Tuning an antibody Fv against a FaeA-like protein

The target, a FaeA-like protein from Alphaproteobacteria: MSRCHQSTSTAAFVSIQSAMAHLERVVLKVLDEYPDGLTVDETCARAEYPRYSLQPRFTALKDRRVIRDTGLRRPNVSGRNAIVWRACHHDRREAQA

The starting Fv: VH: QVQLQESGPGLVKPSETLSLTCTVSGFDIKSYNGHWVRQAPGKGLEWLGVIDTGGDTYYNTPFTSRLTISVDTSKNQFSLKLSSVTAADTAVYYCAREDDGYFYHWGQGTLVTVSS VL: EIVLTQSPDFQSVTPKEKVTITCRASQSVSKQLHWYQQKPDQSPKLLIKHISELVSGIPSRFSGSGSGTDFTLTINSLEAEDAATYYCQQGKKSPATFGQGTKLEIK

Computed backbone of the complex, before any changes:
């Protein structure tokens, strides 16, 4: 049930980003650049951090409804299918377009 | 104040399991990754593994079959078990908290000697 | 695995002189390169994080530089208390790795 906060907007997204912990900001900045979404491994490659540094941030961001599971899957480094995550503010921007 | 302290037996017999606990204070172990690093006498630092805040573990390649890292969030502790030890496992064992890929906070280290 | 190779392994140095220790990575570590000092019977002490960010409380005679695969720790005017072993560490890729260490002694 990892859904976006219903009122998440671009302005709210920027405000949330400036108030959160450094590694959470790193994850969101990368996801902001990729509106179609990224897996954890794809995010780590772009951000240049190891999986153990960033993977826990996805759980925190999901629980706070700042990112969501797209329902899409792509292979990770091991070849297993991984969740494709998306920043919630992209959903808000698309709904208002 | 952030503190980490290793505890466990200082002497372990060959083929047995080395077991250590890192007790932390000044922060919640649920919020930070916990690492284990060791140093054989007169040698350099060797990273063993990490348990992340989600409970996932990552081990250095030579140790994947022998190493288990676990966490007890209710006691604010994380632990190391290294099975089938030999004299090559004699070392000072450190626990450390990760801050953004580096280790600012370390335990004092505990010497574990593997001997008959 | 990313191998970090330090140079030199050992250096005997006169007080007040400039000391340079290098760390070469087998592949790019981006900005995830950190430096530690370790004195006998003590835990490692973080000196510099992310190549060049001096940690609070560390004397300004310590500095770091470099990029990608080649990094340098510099002590601009060596003090007697700087006699120790120095390690670089990368945090970009699992497993985290350390250089083999550089031991500094005072002449």
């Amino acid at each position: 049930m990892s859904r976006c906060h219903q009122s998440t907007s671009t302005a709210a997204f920027v405000s949330i980003q400036s108030a959160m912990a450094h590694l959470e900001r790193v994850v969101l900045k990368v996801l902001d650049e990729y509106p179609d979404g990224l897996t954890v491994d794809e995010t780590c490659a772009r951000a240049e951090y190891p999986r153990y540094s960033l993977q826990p941030r996805f759980t925190a961001l999901k629980d706070r409804r700042v990112i969501r599971d797209t329902g899409l899957r792509r292979p990770n480094v091991s070849g297993r299918n991984a969740i494709v995550w998306r920043a919630c503010h992209h959903d808000r921007r698309e709904a208002q377009a | 104040q952030v503190q980490l302290q290793e505890s466990g037996p200082g002497l372990v017999k060959p083929s047995e399991t080395l077991s250590l606990t890192c007790t932390v204070s000044g922060f919640d172990i649920k919020s930070y990754n916990g690492h284990w690093v060791r140093q054989a006498p007169g040698k350099g630092l060797e990273w063993l593994g990490v348990i992340d805040t989600g409970g996932d573990t990552y081990y250095n390649t030579p140790f994947t079959s022998r190493l288990t890292i676990s966490v007890d969030t209710s006691k604010n502790q994380f632990s190391l078990k290294l099975s089938s030890v030999t004299a090559a496992d004699t070392a000072v064992y450190y626990c450390a908290r990760e801050d953004d890929g580096y280790f600012y906070h370390w335990g004092q280290g505990t010497l574990v000697t593997v001997s008959s | 695995e990313i191998v970090l190779t330090q140079s030199p392994d050992f250096q005997s140095v006169t007080p007040k002189e400039k000391v340079t220790i290098t760390c070469r990575a087998s592949q790019s570590v981006s900005k995830q390169l950190h430096w530690y000092q370790q004195k006998p019977d003590q835990s490692p002490k973080l000196l510099i994080k992310h190549i060049s960010e001096l940690v609070s409380g560390i004397p300004s005679r310590f500095s770091g530089s470099g990029s990608g695969t080649d990094f340098t720790l510099t002590i601009n005017s060596l003090e007697a208390e700087d006699a120790a072993t120095y390690y670089c560490q990368q945090g970009k890729k699992s497993p985290a790795t350390f250089g083999q260490g550089t031991k500094l002694e005072i002449k």

The site spans target A21 to L23 and much of A47 to R57, mixing helix and loop. At the start, VH N33, H35, W47, V50 and Y58 gather around target Y52, while VL reaches target E48 and Y49.

Every structure and outcome here is a computed prediction, and none comes from an assay. Numbering runs sequentially along each chain. Each variant is built on the reference, the best design so far, and its swaps carry forward only if it becomes the new reference.

Is VH Y58W and D100V with VL A96N an upgrade?

Result: No, a large predicted downgrade. In the reference, VH Y58 in CDR-H2 lies against target R51 and Y52 and hydrogen-bonds to Q55. VH D100 in CDR-H3 meets target L23, and VL A96 grazes target Y52. The variant cannot be placed reliably, so the harmful swap is unclear.

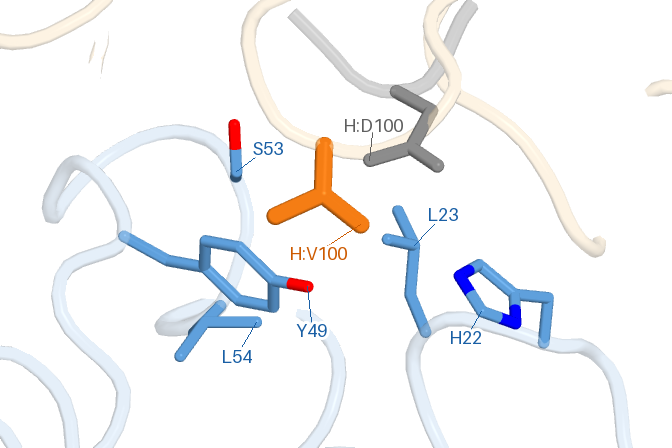
VH D100V near target H22, L23 and Y49, with the old side chain gray, the new one orange and target residues blue. Here and below, any dashes link polar atoms that lie close in one sampled model; only those that persist from model to model count as bonds in the text.

Up, down or flat: binding after VH N33Q, V50I and D100L?

Result: Predicted sharply down. VH N33 in CDR-H1 normally hydrogen-bonds to the backbone of target Y52, a residue that framework VH V50 also touches. Glutamine may be too long for that bond, and leucine removes the charge beside target L23, but no dependable structure confirms either explanation.

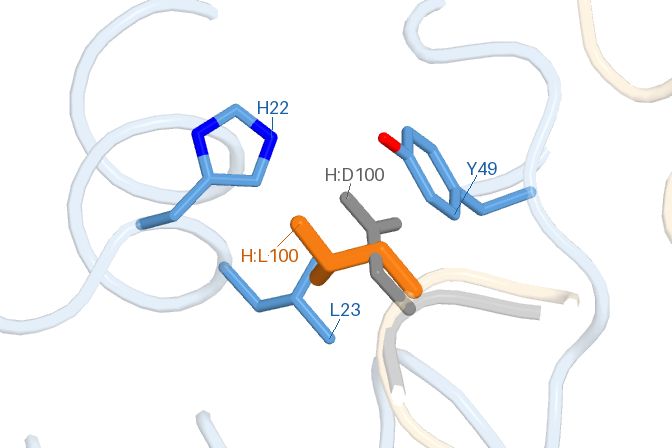
VH D100L overlaid on the reference pose, near target H22, L23 and Y49.

Are VH N33D and H35P likely to hurt the interaction?

Result: Yes, they are predicted to hurt it badly. Both original CDR-H1 residues contact target Y52, and the variant has no trustworthy placement. Aspartate may bury a charge there, while proline may distort the supporting backbone.

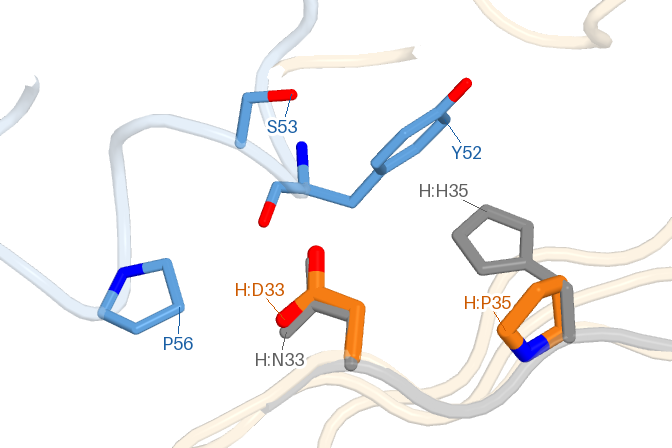
VH N33D and H35P overlaid on the reference pose, near target Y52, S53 and P56.

Is VH D52Y with VL G91Y an upgrade?

Result: No, a predicted downgrade. VH D52 in CDR-H2 rests on target P56, and VL G91 in CDR-L3 skims target P50. Two added rings could crowd the interface, though the variant's geometry is uncertain.

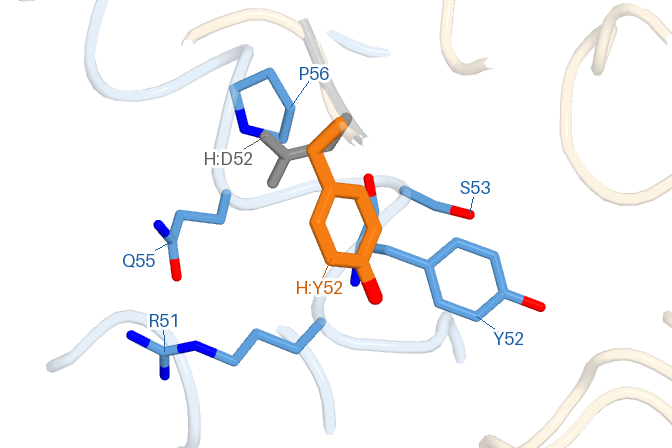
VH D52Y overlaid on the reference pose, near target R51, Y52, Q55 and P56.

Up, down or flat: binding after VH D52I and Y58F?

Result: Predicted up, making this the reference. VH I52 keeps the contact with target P56 and adds Y52 and Q55. VH F58 stays against target R51 and Y52 but loses the hydrogen bond to Q55. Broader nonpolar contact plausibly outweighs that loss.

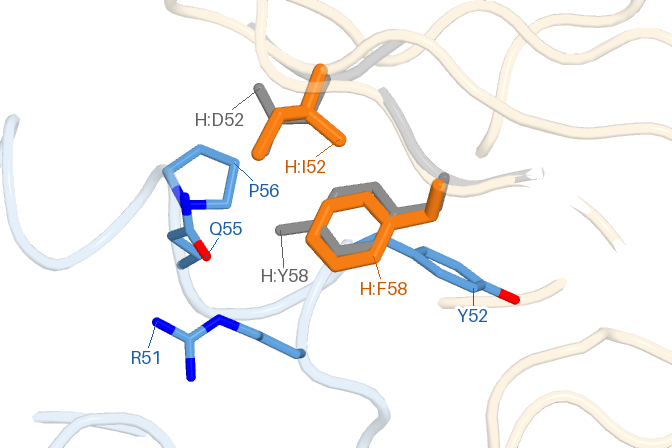
VH Y58F and D52I with target R51, Y52, Q55 and P56.

Would VH D100H with VL H50W hurt the interaction?

Result: Yes, severely, by prediction. In this reference, VH D100 hydrogen-bonds to target H22 and Y49, while VL H50 in CDR-L2 brushes target Y49. Histidine may be a poor substitute for the carboxylate, and tryptophan may be too bulky. No reliable complex emerges.

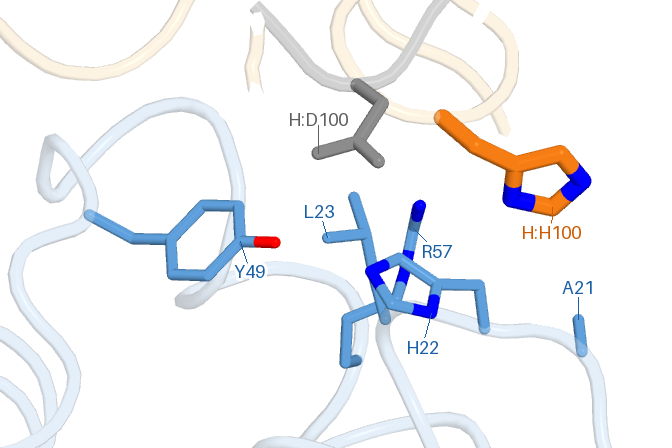
VH D100H near target H22, L23, Y49 and R57.

Are VH G54D and E98Q an upgrade?

Result: Yes, a predicted upgrade, and the new reference. Where glycine has no lasting contact, VH D54 in CDR-H2 forms a salt bridge with target R51 and a hydrogen bond to Q55. VH Q98 in CDR-H3 gives up glutamate's bond to target S53.

The binder also shifts: VH D56 pairs with target R51, and VH D100 bonds to the backbone of target H22 and L23, while VH I52 and T53 leave target P56. Charge pairing probably helps, although neither swap is tested alone.

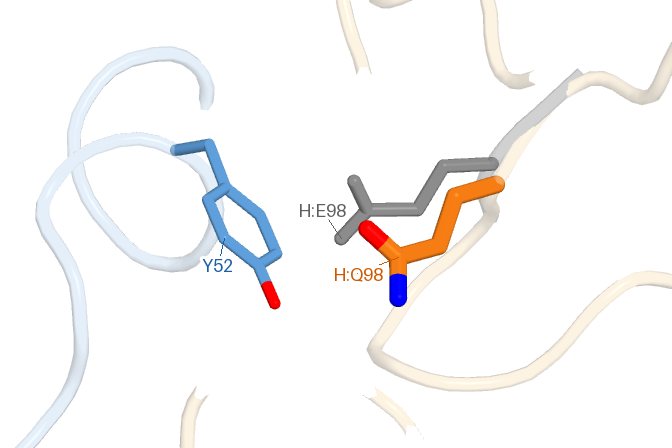
VH E98Q beside target Y52, with the earlier binder overlaid on the new pose.

Up, down or flat: binding after VH I52D and F58Y with VL Q32E?

Result: Predicted up, so this becomes the reference. Restored VH D52 now forms a salt bridge with target R51, while VH Y58 keeps to target Y52. In CDR-L1, VL E32 hydrogen-bonds to target H22 and Y49, where glutamine bonds only to H22. The best residue at VH 52 may depend on how the binder sits.

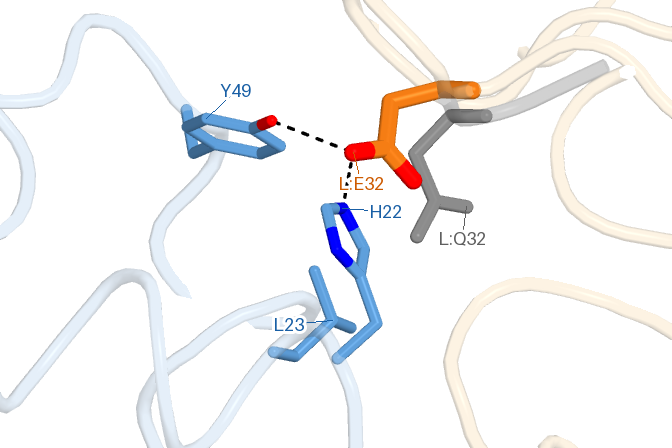
VL Q32E with target H22, L23 and Y49.

Are VH D54G and D99V likely to hurt the interaction?

Result: Yes, the predicted loss is large. Glycine cannot keep VH D54's salt bridge to target R51, and valine removes an acid at the edge of target R57. Weaker attraction to these arginines is a reasonable guess, as the variant finds no convincing position.

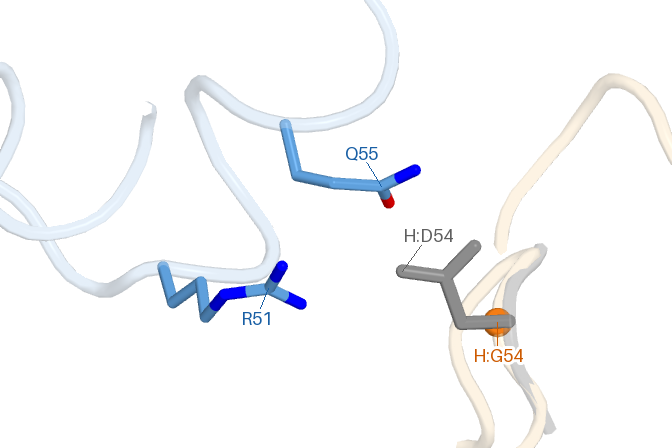
VH D54G overlaid on the reference pose, near target R51 and Q55.

Are VH D56Q and D100M an upgrade?

Result: No, a steep predicted downgrade. Glutamine lacks the charge that pairs VH D56 with target R51. Methionine is ill suited to replace VH D100's hydrogen bonds to the backbone of target H22 and L23. Either could matter, but the modelled complex is too uncertain to tell.

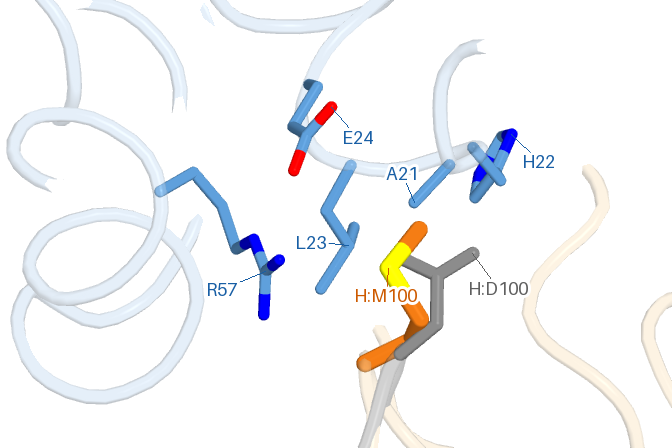
VH D100M overlaid on the reference pose, near target A21, H22 and L23.

Up, down or flat: binding after VH Q98A with VL H50T and K93L?

Result: Predicted far down. Alanine loses the bond that VH Q98 now makes to the backbone of target Y52. VL T50 still meets target H22, and VL L93 remains peripheral. Elsewhere, VH D52 and D56 lose their salt bridges to target R51, which a new one between VH D100 and target R57 apparently cannot offset.

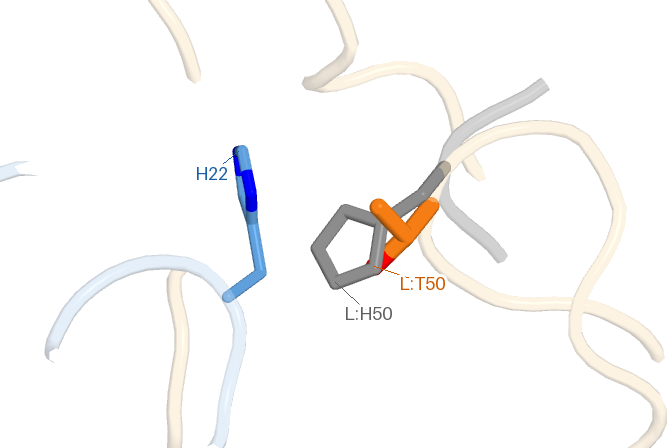
VL H50T beside target H22.

Would VH Q98E with VL S30G and G91T hurt the interaction?

Result: No, it is predicted to help, and becomes the reference. VH E98 trades the backbone bond to target Y52 for a salt bridge with R57. VL G30 drops a faint contact with target Y49, and VL T91, like glycine, only grazes target S53. VH D52 moves from target R51 to Y52, and VH T53 regains target P56. The new charge pair is a likely contributor, though it is not isolated.

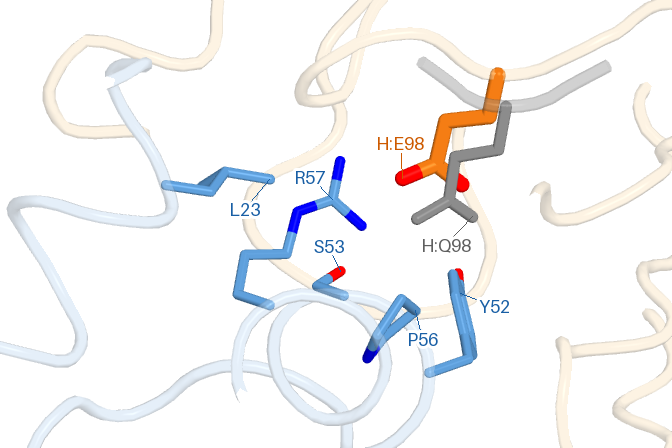
VH Q98E with target Y52, S53, P56 and R57.

Is VH D100Y with VL H50L and S94Y an upgrade?

Result: No, a major predicted downgrade. VH D100 and VL H50 both contact target H22 in the reference, while VL S94 in CDR-L3 fits against target P50 and hydrogen-bonds to Y52. Tyrosines may overfill these spaces, though no credible arrangement is available to inspect.

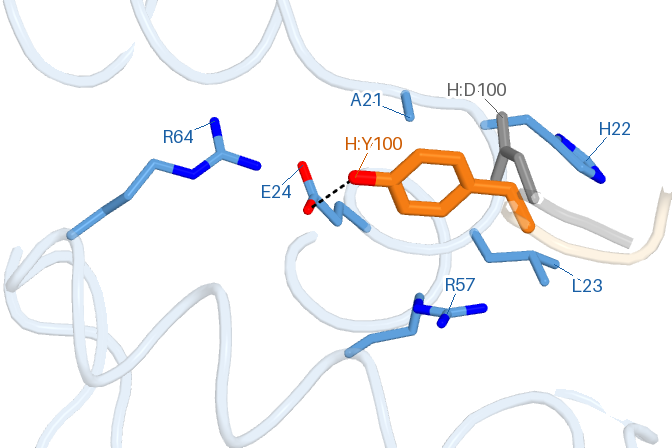
VH D100Y near target A21, H22, L23 and R57.

Up, down or flat: binding after VH D52M with VL E32T?

Result: Predicted down. VH M52 reaches target R51 and Q55 as well as Y52, but VH D54 loses its hold on target Q55. The shorter, neutral VL T32 keeps the bond to target Y49 and drops the one to H22. Extra packing seems not to repay the lost polar contacts.

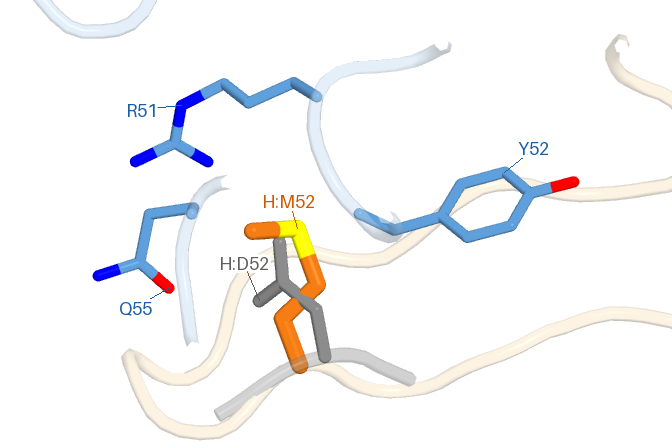
VH D52M with target R51, Y52 and Q55.

Is VH V50I with VL K93Y likely to hurt the interaction?

Result: No, predicted binding stays about the same, and the reference stands. VH I50 touches target Y52 as valine does, suggesting room for one more carbon. VL Y93 in CDR-L3 adds a hydrogen bond to target E48, and the contacts do not explain why no gain follows.

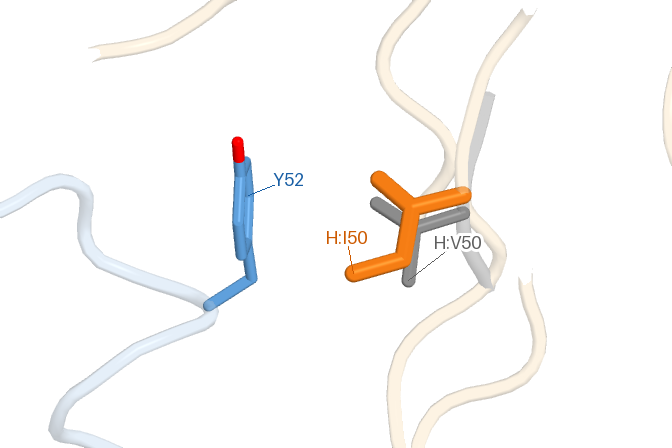
VH V50I beside target Y52.

Is VH H35W with VL E32Y and H50S an upgrade?

Result: No, a large predicted downgrade. Tryptophan may crowd target Y52, tyrosine replaces the carboxylate linking target H22 and Y49, and serine may fall short of H22. These are inferences from the reference, since the variant's placement is unreliable.

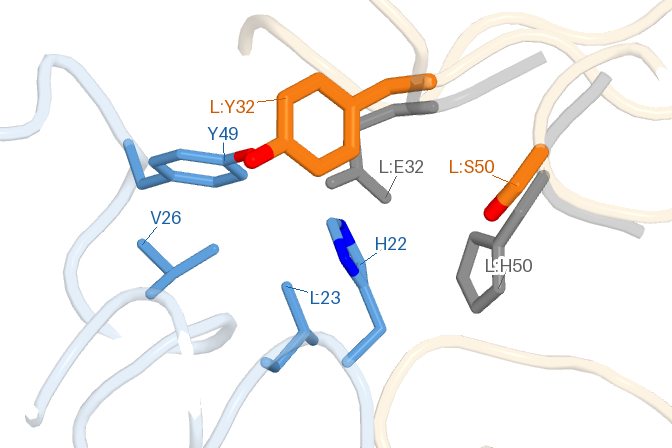
VL E32Y and H50S overlaid on the reference pose, near target H22, L23 and Y49.

Up, down or flat: binding after VL G30K and A96P?

Result: Predicted flat, so neither is kept. VL 30 has no stable target contact as either residue, and VL P96 brushes target Y52 as lightly as alanine does. Such marginal roles probably explain the tolerance.

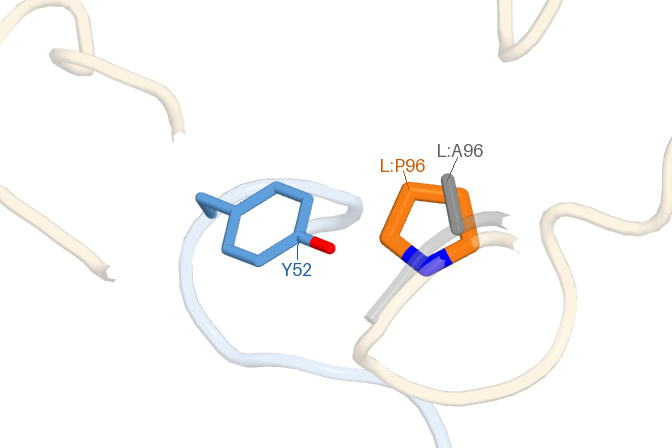
VL A96P beside target Y52.

The best design carries VH G54D with VL S30G, Q32E and G91T, and is predicted to bind far better than the start, with a confidently modelled interface: VH: QVQLQESGPGLVKPSETLSLTCTVSGFDIKSYNGHWVRQAPGKGLEWLGVIDTDGDTYYNTPFTSRLTISVDTSKNQFSLKLSSVTAADTAVYYCAREDDGYFYHWGQGTLVTVSS VL: EIVLTQSPDFQSVTPKEKVTITCRASQSVGKELHWYQQKPDQSPKLLIKHISELVSGIPSRFSGSGSGTDFTLTINSLEAEDAATYYCQQTKKSPATFGQGTKLEIK

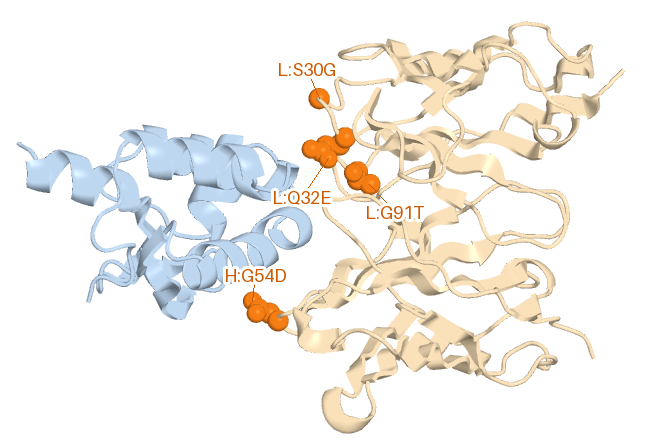
The final complex, with the target pale blue, the binder pale orange and side chains that differ from the start as orange spheres.

The predictions favor acids at the polar parts of this site: VH D54 and D56 for target R51, VH E98 for target R57, VL E32 for target H22 and Y49, and VH D100 for the backbone of target H22 and L23. Around target Y52, they favor small hydrogen-bonding residues at VH N33 and VL S94, valine or isoleucine at VH 50, and tyrosine or phenylalanine at VH 58. VL 30 appears tolerant.

They disfavor stripping those acids or putting large rings at VH 35, VH 52, VL 91 or VL 94. Every variant replacing VH D100 or VL H50 fares far worse, so both are best retained, although each of these warnings rests on swaps made in combination.